Student: The target is a ketosteroid isomerase-like protein: MSTTTTSTALDVVSAYHAAWTSGDLDSAIALVADDVVVHAPGEDVIGKEAYREYLGGFLQIMTGHTPLAAFGDDQQAVLFYFPHTPVTQSAPASERFVVSDGKIKESHLVFDRLSYAPPEEAH

The starting minibinder is: SNKIRRFFRENPKARKLSHYLYGAIKSGIQSEEESFEYLNRQYGVSRKDFKEILKEVEKEINQ

Predicted structure:
Amino acid sequence: MSTTTTSTALDVVSAYHAAWTSGDLDSAIALVADDVVVHAPGEDVIGKEAYREYLGGFLQIMTGHTPLAAFGDDQQAVLFYFPHTPVTQSAPASERFVVSDGKIKESHLVFDRLSYAPPEEAH
Amino acid sequence: SNKIRRFFRENPKARKLSHYLYGAIKSGIQSEEESFEYLNRQYGVSRKDFKEILKEVEKEINQ
């Protein structure tokens, strides 16, 4: 059935993304399940409180973002965007989310850690 | 610590780097060891001073 008249995974994920990228972690985390699992390039992030800390860390370094694409259905959504940090504005990130009962239950986060390596001073 | 505050005052780029590394550690982009190595290579920061730098950054963020 069409997603135009009901809350979809994309609707939930879009609200979540808008909230945390504007610094409103409380609103973002309200859309995340207590038992969320986030599969990140390093180690999995398990549970809502750990995830709040994870997002807070990235907000510490983020200066903005450029959305690229968003797709979803009733159960899943995928975002592609470029986080802006002091070291780059051109390293893409992608997140695939699973939403259940209006809350994010699982996500897979893809980004190249090396692209965010801090700058080194020239000699 | 007075030593770390003086270090940040004398090296404003080191302070910016330290704030970046703190957030990078929290978000899993960098490990503590990788972050230490960056500060050590760029500024000669000891492991002891690195731990104090992270504490000072946390204090500044919470101000």

Where do they meet?

Tutor: The structures and binding effects described here all come from computation, not measurement. On binder helix 2, H19 hydrogen-bonds to target Q60, Y20 rests against target I61, P86, V87 and P118, and S27 meets target Y54, G57 and F58. Binder loop residue I29 touches target F58, F111 and Y116, while helices 3 and 4 add further contacts. Each step mutates the binder and is compared with the reference, the best design so far.

Student: Is G28->I likely to make the binder stickier?

Tutor: No, it is predicted to be far less sticky. This loop glycine only grazes target Y54 and R113, and the variant has no reliable placement. The loop may need glycine's small size or backbone freedom.

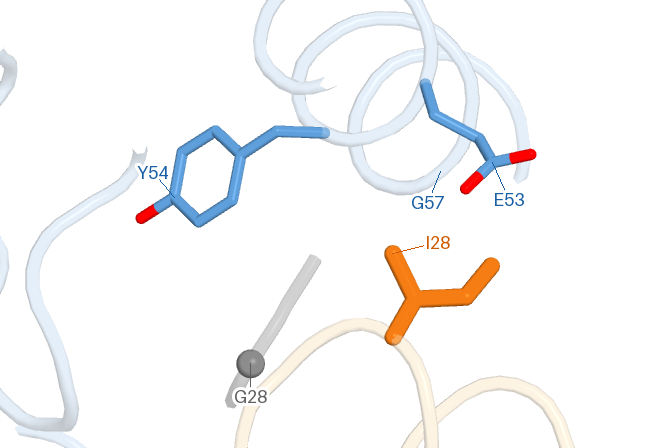
G28->I is overlaid on the reference pose near target E53, Y54 and G57, with the old side chain gray, the new orange and target residues blue. Only one of the repeated predictions is pictured each time, with dashes for its possible hydrogen bonds; the discussion ignores those that don't recur across predictions.

Student: How would you classify I29->V?

Tutor: Neutral for predicted affinity. The loop loses a backbone hydrogen bond to target R113, but valine still covers target F58, F111 and Y116, which apparently suffices.

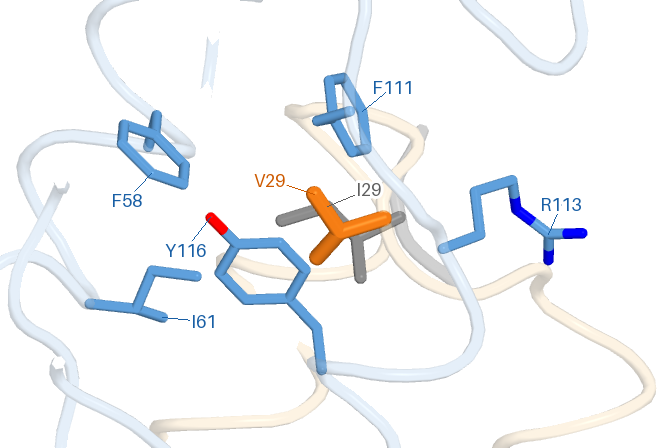
I29->V is shown with target F58, F111, R113 and Y116.

Student: Is K13->M/Q30->F/I61->E better, worse or a tie?

Tutor: A predicted tie. Binder loop position 30 trades target P118 for Y116 and A117, M13 on helix 2 makes no lasting contact, and E61 on helix 4 still touches target Q60. Gains and losses elsewhere along helix 2 may cancel.

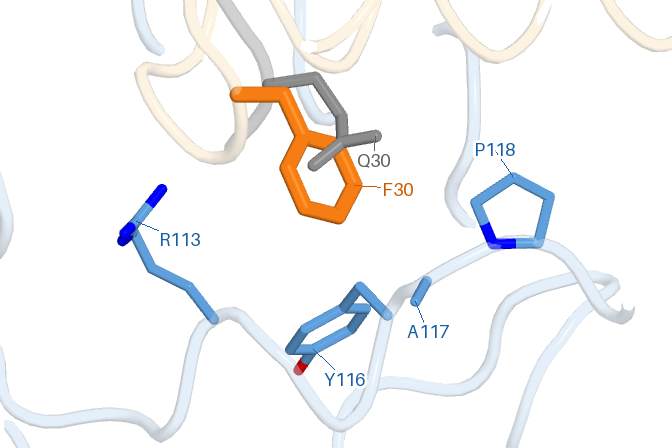
Q30->F is shown with target Y116, A117 and P118.

Student: Does binding get worse or better with S27->M?

Tutor: Far better, by prediction. Serine on helix 2 touches target G57 and F58, with a backbone hydrogen bond to target Y54. Methionine gives up that bond but nestles against all three and reaches target I61 and F111. Its flexible, nonpolar chain probably fills this aromatic patch. This becomes the reference.

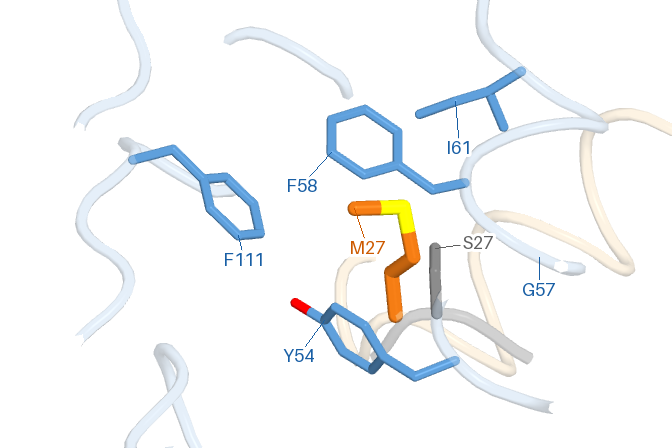
S27->M is shown with target Y54, G57, F58, I61 and F111.

Student: Does Y20->W/Q30->L/Y38->I help or hurt?

Tutor: It hurts predicted binding badly. Binder W20 loses tyrosine's contact with target V87 and its hydrogen bond to the target Y116 backbone. On helix 3, position 38 leaves target P118 and P119 for E121, while binder L30 stays against target P118. No single mutation can be blamed.

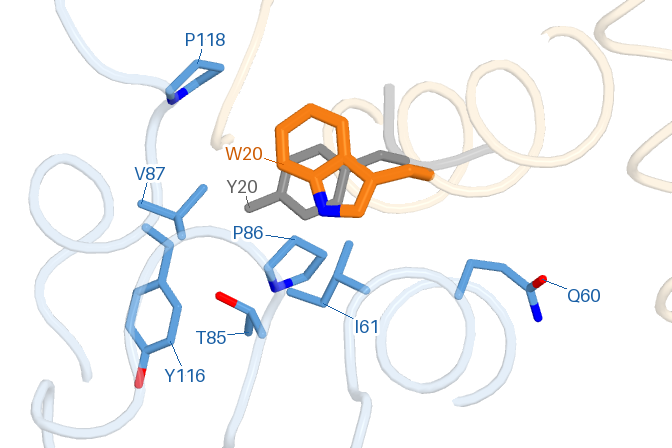
Y20->W is shown with target I61, P86, V87, Y116 and P118.

Student: Is Y38->Q likely to make it stickier?

Tutor: No, predicted binding is about unchanged. Glutamine loses the ring's packing against target P118 and P119 but keeps the hydrogen bond to the latter's backbone, so the ring seems dispensable. The reference stays.

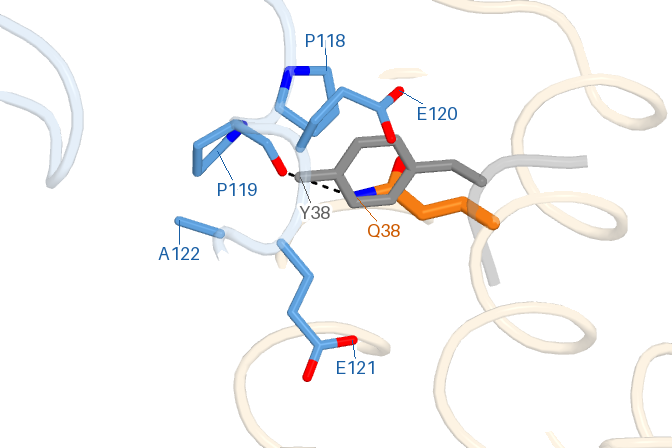
Y38->Q is shown with target P118 through A122.

Student: How would you classify binder I61->L?

Tutor: Affinity-reducing, in the model. Both side chains touch target Q60 from helix 4, so the contacts do not explain the drop.

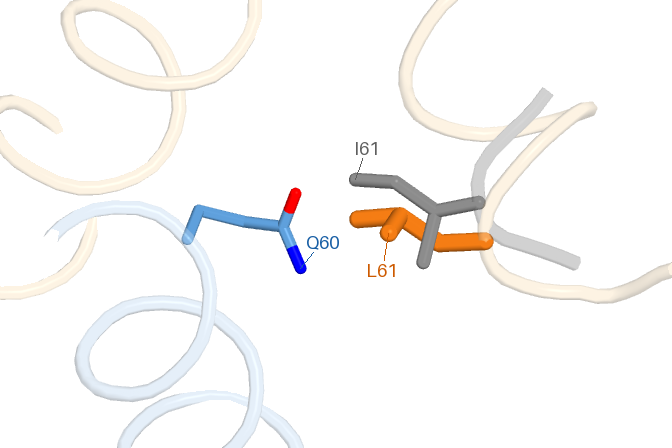
Binder I61->L is shown with target Q60.

Student: Which tag fits L17->T/M27->S/Y38->W: better, worse or tie?

Tutor: Far worse, as modelled. Binder T17 and W38 touch target P118, but position 27 retains only target F58, and binder H19 and G28 lose hydrogen bonds. Removing methionine is the likeliest cause, given its earlier effect alone.

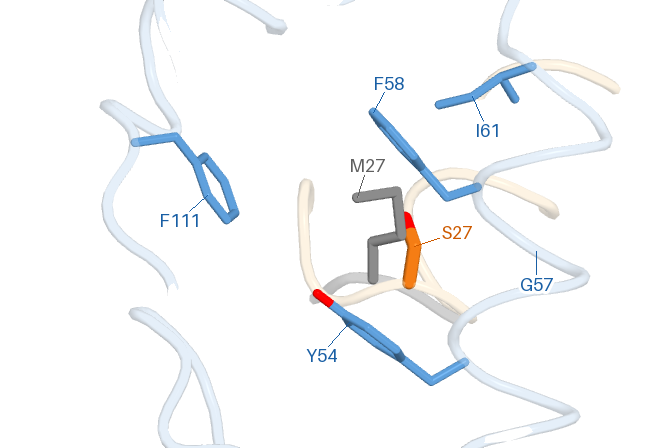
M27->S is shown with target Y54, F58, I61 and F111.

Student: Which way does binding go with K26->H?

Tutor: It is predicted to get far worse. Lysine on helix 2 forms a salt bridge with target E53 and lies against target G57, whereas the variant finds no dependable pose. Histidine, shorter and mostly uncharged, probably cannot replace that pairing.

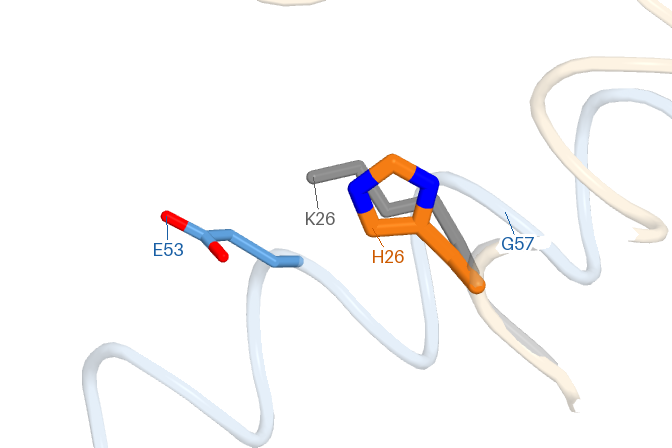
K26->H is shown with target E53 and G57.

Student: Rate K3->R/A24->L/E58->K: helps, hurts or neutral?

Tutor: Neutral, by prediction. On helix 2, alanine merely brushes target I61, while leucine reaches target I61, Y116 and P118 without evident net benefit. Binder positions 3 and 58 make no stable contact before or after. The reference stays.

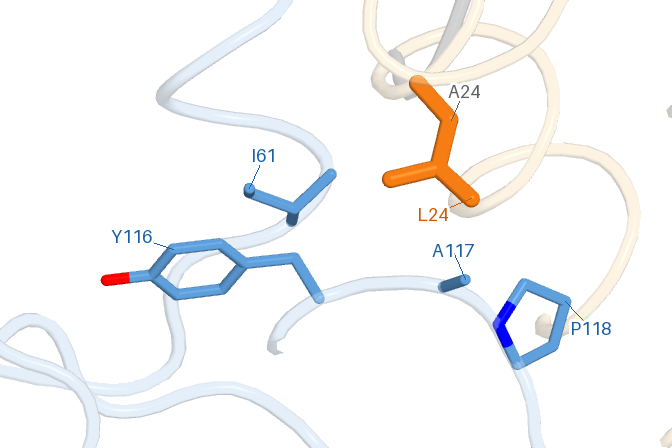
A24->L is shown with target I61, Y116 and P118.

Student: Should K26->V/I29->V/I61->Y make the binder stickier?

Tutor: No, it is expected to be far less sticky, with no trustworthy pose. Valine at 26 cannot form the salt bridge to target E53, a plausible cause. I29->V is tolerated alone in the starting design, but binder Y61 could contribute.

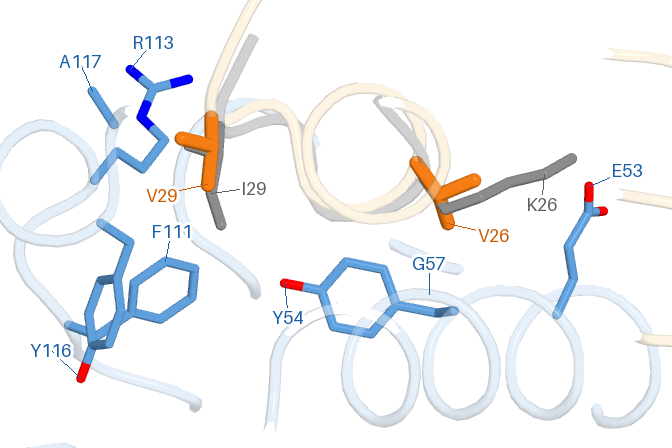
I29->V and K26->V are shown with target E53, G57, F111 and Y116.

Student: How would you classify Y20->M/G28->Q/Q30->L?

Tutor: Affinity-reducing, as computed. Binder M20 loses target I61, V87 and the bond to Y116. Binder Q28 adds a hydrogen bond to the target E43 backbone, and binder L30 keeps target P118. The lost ring may outweigh the new bond, though nothing isolates it.

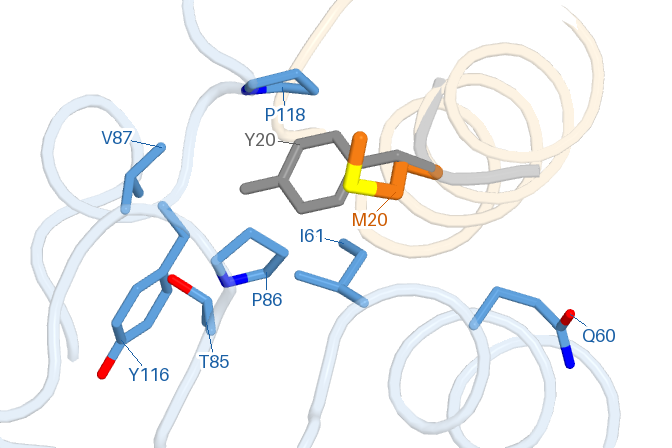
Y20->M is shown with target I61, P86, V87, Y116 and P118.

Student: Better, worse or tie for A24->L/Y38->Q/E58->K?

Tutor: Better, by prediction, and it becomes the reference. Binder L24 presses against target I61 and P118, position 58 on helix 4 gains a salt bridge to target E53, and binder Q38 lets go of the target. Added packing and charge pairing plausibly help. Yet each mutation also appears in an earlier tie, so the credit belongs to the combination.

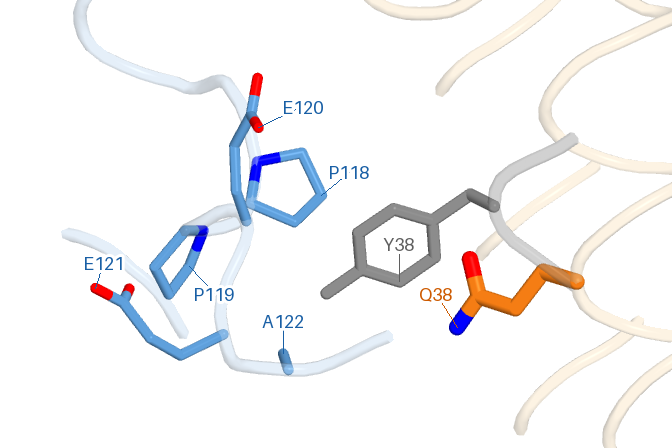
Y38->Q is shown with target P118 through A122.

Student: Does binding get worse or better with K58->R?

Tutor: Neither, in the model. Arginine keeps the packing and salt bridge with target E53, suggesting that either positive side chain serves. Lysine stays.

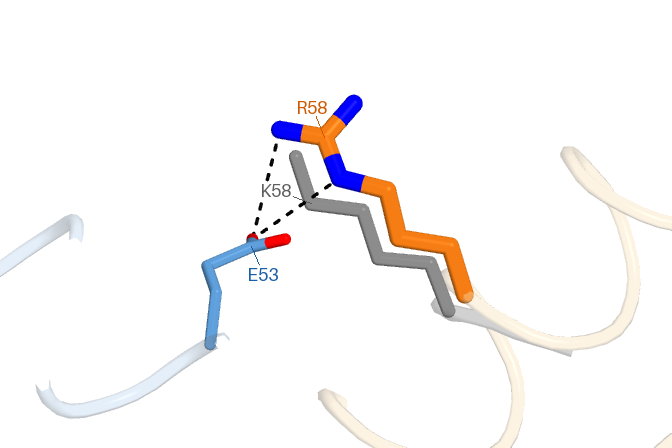
K58->R is shown with target E53.

Student: How do you rate M27->Y?

Tutor: It hurts predicted binding greatly. Tyrosine touches target Y54, F58 and F111 as methionine does, even adding a hydrogen bond to the Y54 backbone. The contacts leave the loss unexplained, though a rigid ring may fit less comfortably than a flexible chain.

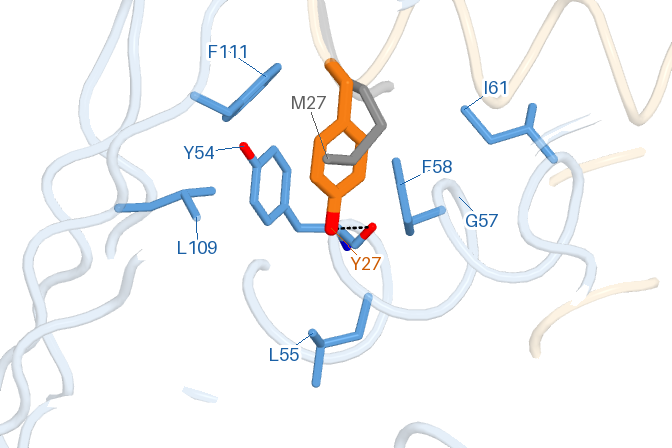
M27->Y is shown with target Y54, F58 and F111.

Student: Is L24->F likely to make it stickier?

Tutor: No, far less sticky, by prediction. Both residues touch target I61 and P118, so the partners offer no explanation. Phenylalanine may be too bulky for the space.

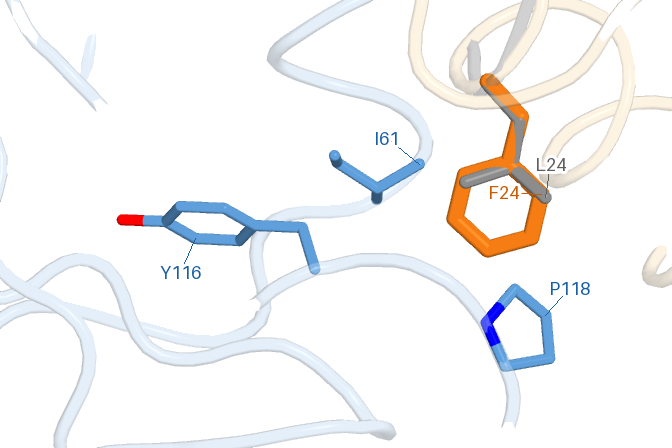
L24->F is shown with target I61, Y116 and P118.

Student: How would you classify Y20->W/L24->Y/I61->L?

Tutor: Strongly affinity-reducing, as modelled. Binder W20 trades target I61 for A122, binder Y24 keeps leucine's partners, and binder L61 loses target G56. A ring at 24 and leucine at 61 are each unfavorable in earlier steps, so several penalties may combine.

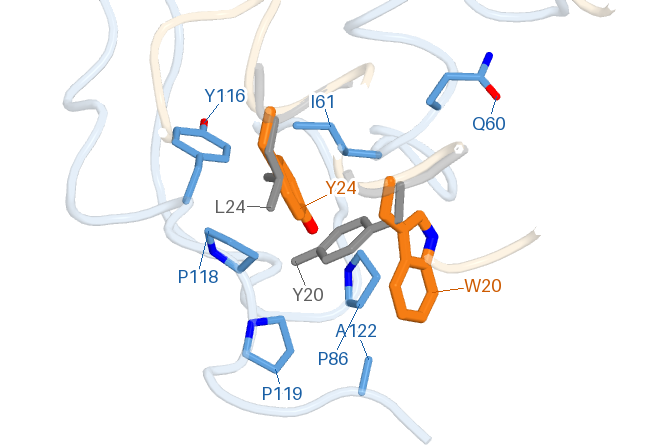
Y20->W and L24->Y are shown with target I61, P86, P118 and A122.

Student: Is I29->Y better, worse or a tie?

Tutor: Worse, by prediction. Tyrosine keeps target R113, Y116 and A117, adding target P118 and a hydrogen bond to the R113 backbone. However, binder M27 loses target F111 and binder Y22 loses target G57, so the larger loop residue may disturb packing elsewhere.

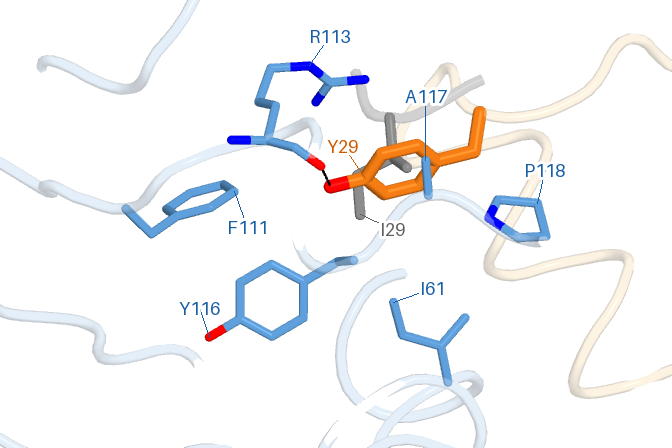
I29->Y is shown with target F111, R113, Y116, A117 and P118.

Student: Which way does binding go with H19->T/G23->H/K58->Y?

Tutor: It is expected to get far worse. Binder T19 loses the hydrogen bond to target Q60, and binder Y58 the salt bridge to target E53. On helix 2, H23 presses on target Q60 and I61, which glycine only skims. The pose shifts and binder L24 loses its contacts, perhaps through crowding, though the effects cannot be separated.

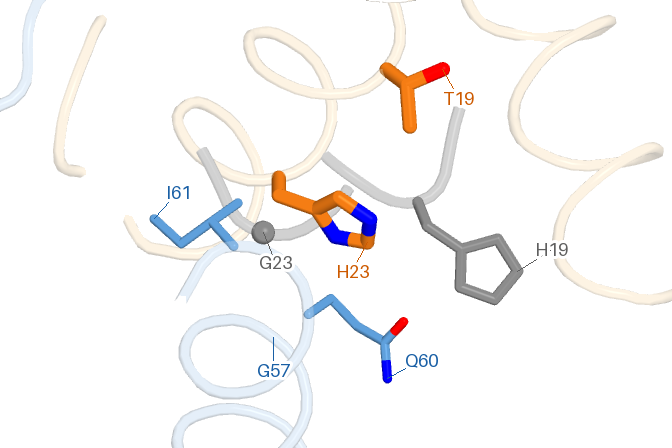
G23->H and H19->T are shown with target G57, Q60 and I61.

Student: Which design is best overall?

Tutor: The one carrying A24->L/S27->M/Y38->Q/E58->K. It is predicted to bind far better than the start, with a confidently modelled interface: SNKIRRFFRENPKARKLSHYLYGLIKMGIQSEEESFEQLNRQYGVSRKDFKEILKEVKKEINQ

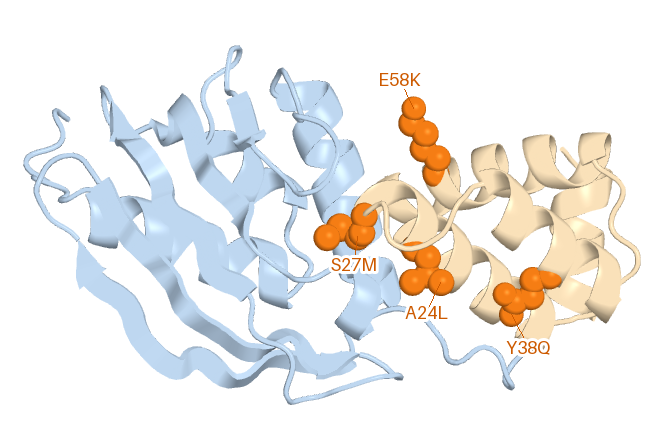
The final complex shows the target in pale blue and the binder in pale orange, with side chains that differ from the start as orange spheres.

Student: What does this target want from a binder?

Tutor: The predictions most clearly favor flexible, nonpolar methionine at binder position 27, against target Y54, F58 and F111. They also favor positive charge facing target E53, from lysine at binder position 26 and lysine or arginine at 58.

Around these, they favor moderately sized aliphatic residues on the binder: leucine at 24, isoleucine or perhaps valine at 29, and isoleucine at 61. Glycine suits loop position 28, whose backbone bonds to target R113. Binder H19, Y20 and G23 look worth keeping, although that evidence comes only from combined mutations. Position 38 can do without its ring.

The predictions disfavor rings at binder positions 24, 27 and 29, a branched residue at 28, and replacing K26. At this site, a larger side chain can keep or add contacts and still lower predicted affinity.